Side-chain swaps in a minibinder against a bacterial CIA30 family protein

The site on this bacterial CIA30 family protein mixes exposed greasy side chains with arginines and open stretches of loop backbone. A binder has to cover the nonpolar surface while compensating the charged and polar groups for the water they lose. The starting point here was a helical minibinder of 82 residues. Every structure below, and every gain, loss or tie, was computed rather than measured.

Target sequence: MRTLLTFSLLALTTIAHAEQRERTLFDFEDGSRSNWRTVNDGVMGGRSVGRYQVTDSDALEFFGTLSLANNGGFASVRSRGNRLGLEPGDSLVLRVRGDGRKYSLNLYTPTRRMAFSYRAEFQTKRDTWIEIALPLDRFYATSFGRRVRSTLKPADVSGVGIVLGDKKAGPFKLQVDWIKVRSALPQTAAATASPDVLADSDPQ

Starting binder: GFTPEEVKEKKKKIEKWYDDVVEDVEAETLTPEKFLEKLMKLLEETGLTIEQLRDLLKQVLGGDFSDEEFEDVIVWAKKKMQ

Backbone model:
Amino acid sequence: MRTLLTFSLLALTTIAHAEQRERTLFDFEDGSRSNWRTVNDGVMGGRSVGRYQVTDSDALEFFGTLSLANNGGFASVRSRGNRLGLEPGDSLVLRVRGDGRKYSLNLYTPTRRMAFSYRAEFQTKRDTWIEIALPLDRFYATSFGRRVRSTLKPADVSGVGIVLGDKKAGPFKLQVDWIKVRSALPQTAAATASPDVLADSDPQ
Amino acid sequence: GFTPEEVKEKKKKIEKWYDDVVEDVEAETLTPEKFLEKLMKLLEETGLTIEQLRDLLKQVLGGDFSDEEFEDVIVWAKKKMQ
Repeated sequence: MRTLLTFSLLALTTIAHAEQRERTLFDFEDGSRSNWRTVNDGVMGGRSVGRYQVTDSDALEFFGTLSLANNGGFASVRSRGNRLGLEPGDSLVLRVRGDGRKYSLNLYTPTRRMAFSYRAEFQTKRDTWIEIALPLDRFYATSFGRRVRSTLKPADVSGVGIVLGDKKAGPFKLQVDWIKVRSALPQTAAATASPDVLADSDPQ
Repeated sequence: GFTPEEVKEKKKKIEKWYDDVVEDVEAETLTPEKFLEKLMKLLEETGLTIEQLRDLLKQVLGGDFSDEEFEDVIVWAKKKMQ
């Protein structure tokens, strides 16, 4: 008598239709340590030490010490690349507990090899879990760090990175509980400031 | 090392080179291969090491210069030059 082990595929399709306009990119629950790597300033002789671990409560913990020595000044942790299925109007939403430092979320596409990336900064709150929503249109293109005009093509994004480069030497720690995609389909709630909406907003 | 006049001339070449790169990025005509060609030509024309280029580029571009983005370029360029 053959075992009926094929029923799980049908359950997966049913669950997908119950989606709440959010999907998880990373939740760190499966020990996904091998899906990430550090990139620090050591290639050019920098001395920053950035490390990561997955905590017992299933959070990515990015930690270490930033050093400005030898023209260094950054630490980062990056996901390994697969297409992430991003679409126009999406937001990346992170639940983070930081140290009060400002971090950057970077989006990687094939252009990273040309000193060109898309980024959005986010401010953390010391020892406090917060949720941060970063609409894709808030990410700006940089070439060698200077802002340039280029439109992100969401389908080209194959990885994310968290970068600390705030030019402040010393220890750092950031915990990330999850990273999700929130669809910004034609709802009333572009809840985060888009550049166009900011034209009518008060300065922050 | 280089004299102050030589440094000034190299900075002007770097500025022009950077403007060329940005123009191609914004026109969506730059490829990684074309970028590597532009980079290697700049190094040859200026006689700079990659470390010297980084230092001068930081001076030209100022406080927004991304060491993280430049690190990706170095890792990739060293791999291609092997």

Each mutant was built on the best design so far, which I call the baseline, and compared with it. Swaps always refer to binder residues.

L57F changed a leucine in helix 3 that rested against target F144. The predicted result was a decrease in binding, and the leucine stayed. The new phenylalanine made no lasting contact with the target, so the larger, stiffer ring probably did not fit the space beside F144.

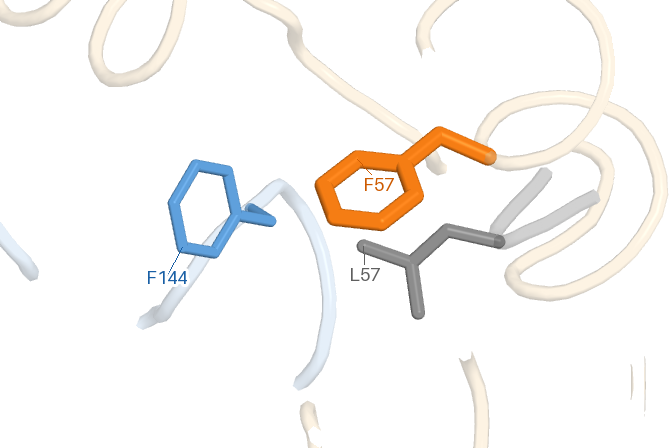
L57F beside target F144, with the old side chain in gray, the new one in orange and the target in blue. Here and below, any dashes link polar atoms that lie close in one sampled model; the description keeps to bonds found in a majority of the models.

V60E replaced a helix 3 valine whose backbone hydrogen-bonded to target R146. It was expected to weaken the complex and was dropped. The mutant could not be placed reliably on the target, so there were no contacts to explain why an acid near an arginine failed to help.

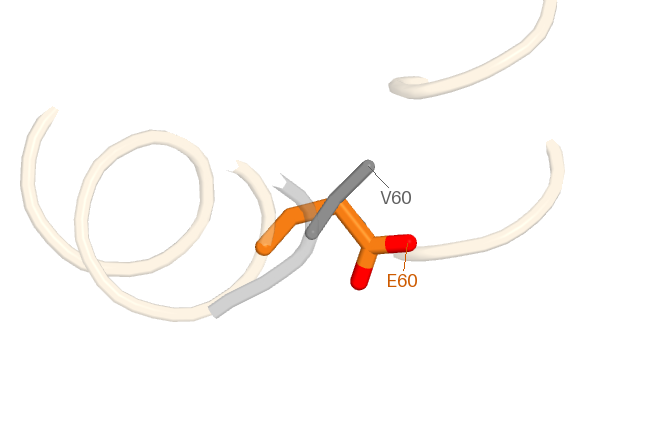
V60E, with no target residue close enough to be drawn.

G63W/F65L altered the loop after helix 3, where G63 grazed target K167 and F65 lay against target F144. The modelled grip was looser than before, and the baseline stood. The binding pose was again uncertain. Losing a flexible glycine or an aromatic partner for F144 could each have hurt, but neither was tested alone.

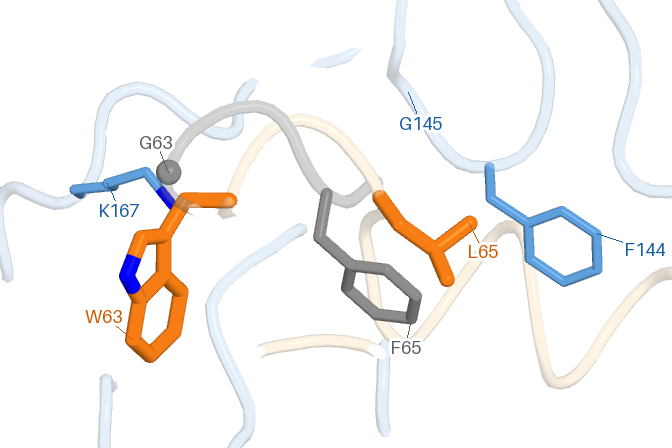
G63W/F65L laid onto the baseline's pose, with target F144, G145 and K167.

I74Y swapped a helix 4 isoleucine that touched target M44. This mutant was predicted to bind far more tightly and became the baseline. The tyrosine reached both V43 and M44 on the target, and binder E71 picked up target V39. Broader cover of this nonpolar patch was the likely benefit. It came even though binder E26 lost its salt bridge to target R149, and binder E51 and D55 let go of target M44 and N71, respectively.

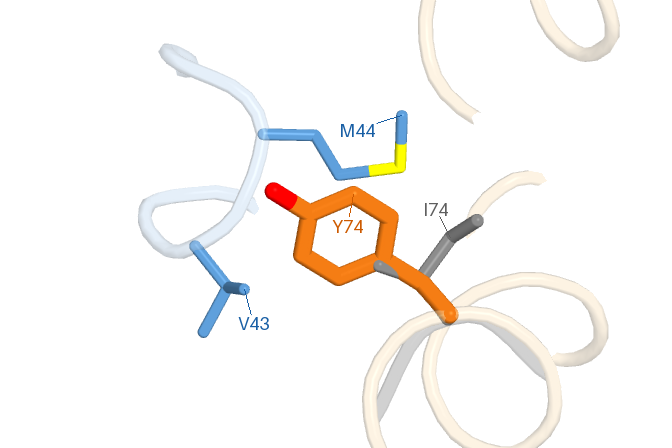
I74Y with target V43 and M44.

R54K/E69G changed two helices. R54, in helix 3, touched target M44 and bonded to its backbone. E69, in helix 4, formed a salt bridge with target R119 and hydrogen-bonded to target S117, T142 and the backbone of F144 and G145. With these swaps the computed complex appeared far less stable, and neither was kept. K54 still touched M44, but G69 only skimmed target R78 and R113. Removing the glutamate's polar network was the likelier cause, perhaps made worse by glycine's tendency to loosen a helix.

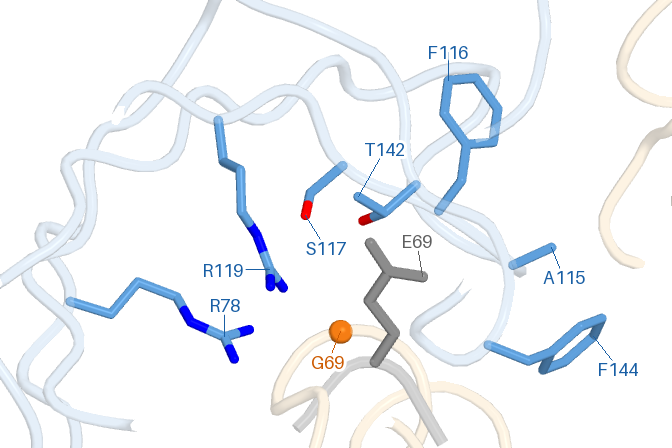
E69G with target residues including S117, R119, T142 and F144.

T31L/E68I paired a loop threonine that brushed target M114 with a helix 4 glutamate. E68 lay on target F74 and V163, formed salt bridges with target R78 and R119, and hydrogen-bonded to target Y108. Predicted binding fell sharply, so the baseline held. I68 kept the nonpolar contacts and none of the polar ones, while L31 barely reached the target. That suggested position 68 needed its carboxylate as well as its bulk, although T31L may have contributed.

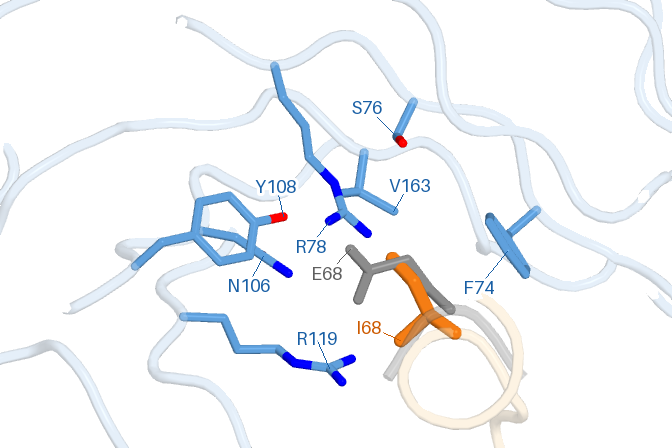
E68I with target residues including F74, R78, Y108, R119 and V163.

Y18E replaced a helix 1 tyrosine that lay across target S143, F144 and R146 and bonded to the S143 backbone. The swap was expected to weaken the complex greatly and was discarded. No dependable pose emerged. Presumably glutamate could supply neither the ring's flat surface nor its hydrogen-bond donor, whatever its attraction to R146.

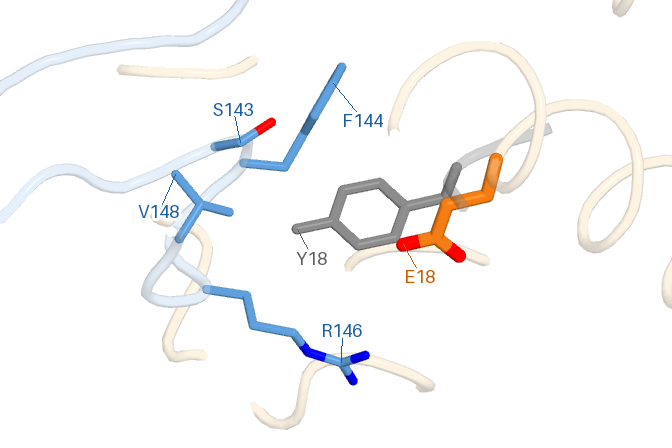
Y18E laid onto the baseline's pose, with target S143, F144, R146 and V148.

K58Q/E69H changed a helix 3 lysine bonded to the backbone of target N71, along with the glutamate that tied target R119 to the F144 loop. The predicted grip was looser, and both original residues stayed. Q58 hardly touched N71. H69 preserved much of the packing and bonded to target S117 and the F144 backbone, but lacked the R119 salt bridge. This partial substitution may explain why the loss was smaller than with glycine, though the accompanying swaps differed.

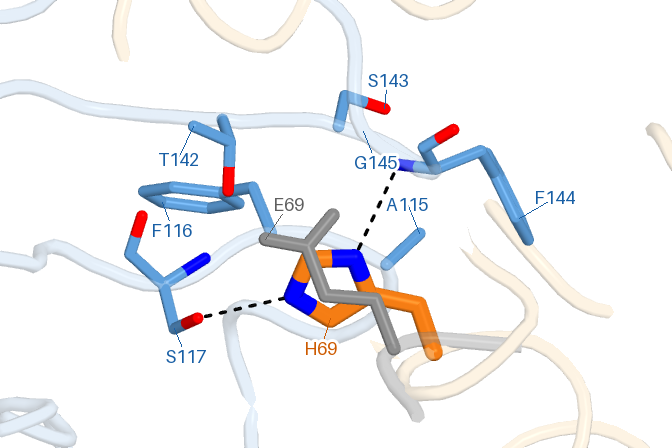
E69H with target residues including F116, S117, T142 and F144.

D67E/E71Y altered two acids in helix 4, with D67 sitting on target F74 and E71 on target V39 and V43. The mutant was predicted to bind more tightly, and both swaps joined I74Y in the baseline. Each new residue kept the same partners. Binder E26 regained its salt bridge to target R149, while binder K58 lost its bond to target N71. A ring plausibly suited the valines better than a charge did, but E71Y was never tested alone.

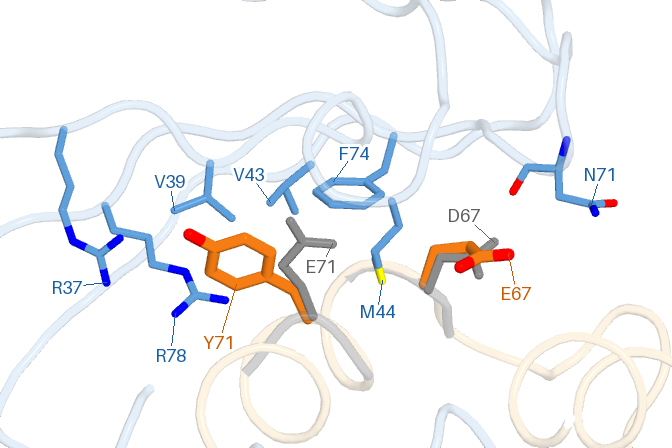
D67E/E71Y with target residues including V39, V43 and F74.

E26D/K58Y shortened the helix 1 glutamate that held target R149 through packing, a salt bridge and a backbone hydrogen bond. It also replaced K58, by then only grazing target N71. The modelled complex appeared much less stable, and the pair was dropped. Y58 settled against N71, but D26 kept only its packing on R149, and binder E28 lost its salt bridge to target K153. The shorter acid may have fitted less well, though the tyrosine could also have shifted the binder.

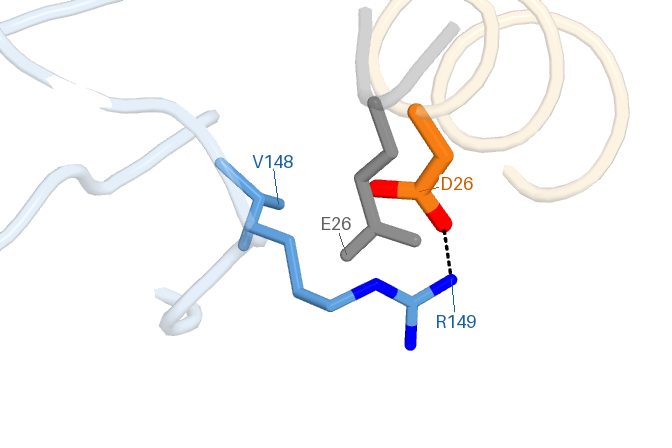
E26D with target V148 and R149.

E26D/D55V combined the same shortening beside target R149 with a swap of a helix 3 aspartate that lightly touched target N71. The computed change was a large decrease in binding, leaving the baseline in place. This time D26 kept every kind of contact that E26 had made, and V55 had no persistent partner. The contacts did not explain the result. E26D was common to both losses, but a broken salt bridge could not account for both.

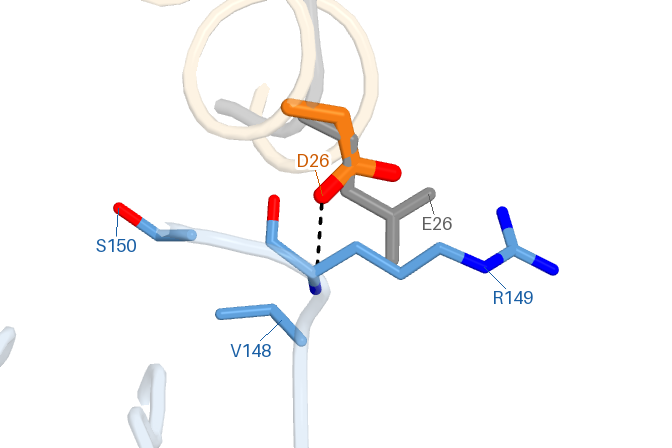
E26D with target V148, R149 and S150.

Y71D/D72V changed neighbours in helix 4, the tyrosine on target V39 and V43 and an aspartate paired with target R78 and R112. The swaps were expected to weaken the complex severely and were not kept. The pose was too uncertain to read. They put a charge where the valines had been covered and removed one from beside the arginines, so either mismatch could have been responsible.

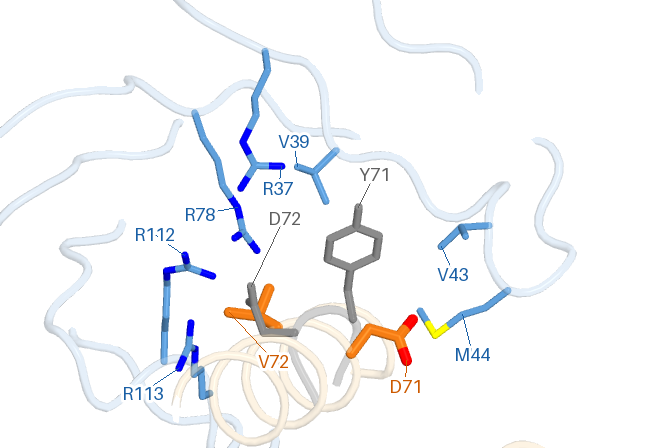
Y71D/D72V laid onto the baseline's pose, with target residues including V39, V43, R78 and R112.

D19K/E67H replaced a helix 1 aspartate with no regular target contact and the helix 4 glutamate on target F74. The predicted grip was about the same as before, so the baseline was retained. K19 stayed out of contact. H67 touched target M44, N71 and F74 and bonded to the N71 backbone. Those extra contacts brought no net gain, which suggested some tolerance at position 67, unless the two swaps offset each other.

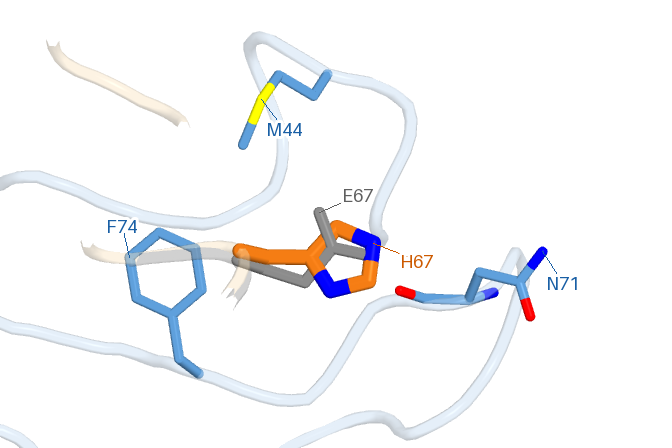
E67H with target M44, N71 and F74.

V60Q/L61Q changed adjacent residues in helix 3. V60 just reached target R146, while L61 pressed against target F144 and R146 and bonded to the latter through its own backbone. The mutant was predicted to bind far less tightly and was set aside. Q60 had no stable contact and Q61 only brushed the leucine's partners. Lost nonpolar packing around F144 was the likely cost, and a new salt bridge from binder D19 to R146 did not make up for it.

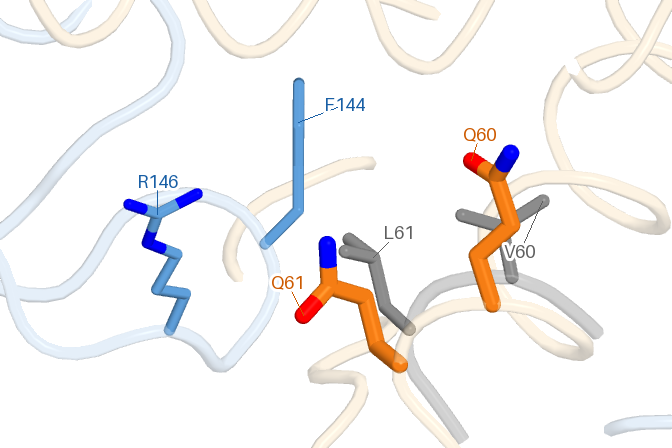
V60Q/L61Q with target F144 and R146.

E67D/V73I restored the original aspartate beside target F74 and enlarged a helix 4 valine that sat on target M114 and A115. The computed complex appeared less stable, and neither swap was kept. D67 touched target M44 and F74, I73 traded A115 for target F144, and binder D72 lost its salt bridge to target R112. The added bulk may have nudged the helix, though the shorter acid could share the blame.

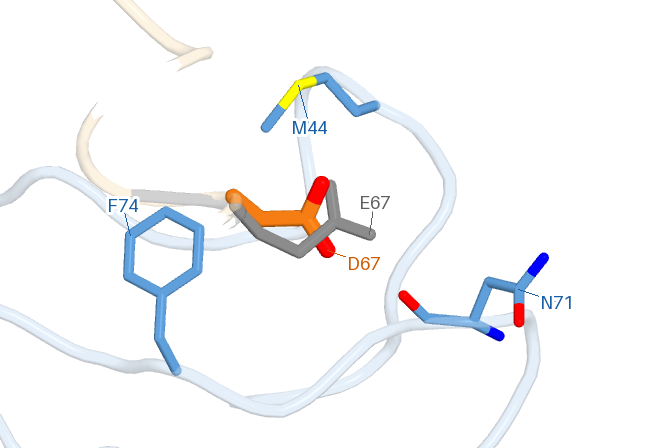
E67D with target M44, N71 and F74.

The best design overall carried I74Y/D67E/E71Y. It was predicted to bind far better than the start, and its interface was modelled with confidence.

Final binder: GFTPEEVKEKKKKIEKWYDDVVEDVEAETLTPEKFLEKLMKLLEETGLTIEQLRDLLKQVLGGDFSEEEFYDVYVWAKKKMQ

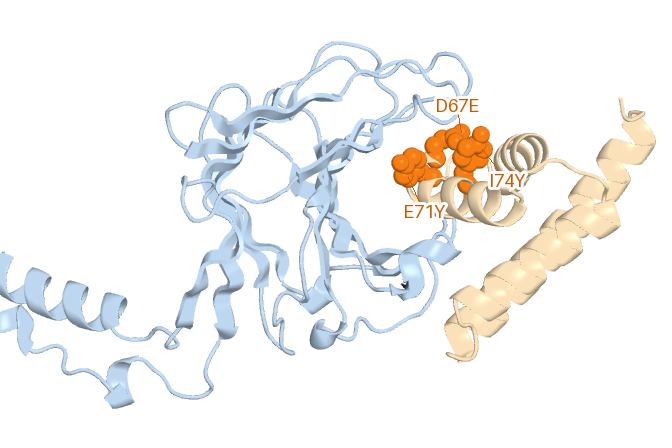
The whole final complex, with the target in pale blue, the binder in pale orange and the side chains changed by I74Y/D67E/E71Y as orange spheres.

The predictions favored a binder that surrounded target F144 with nonpolar side chains, here W17, Y18, F35, L57, L61, F65 and F70, while binder S66 paired with its backbone. They also favored tyrosines at binder positions 71 and 74 over target V39, V43 and M44, with the cleanest evidence at 74. The polar part of the site was best served by acids, with binder E68 facing target R78 and Y108, E69 facing target R119 and the F144 loop, and D72 facing target R78 and R112. Beside target R149, the better designs had glutamate at binder position 26.

The changes to avoid, on these predictions, were charged or polar replacements at binder positions 18, 60 and 61, a phenylalanine at 57, a shorter acid at 26, and loss of the carboxylates at 68, 69 or 72. Many of these were tested only in pairs, so the overall pattern was firmer than any single assignment: well-fitted nonpolar side chains on the greasy patches, and acids where they could reach the arginines and nearby hydrogen-bond donors.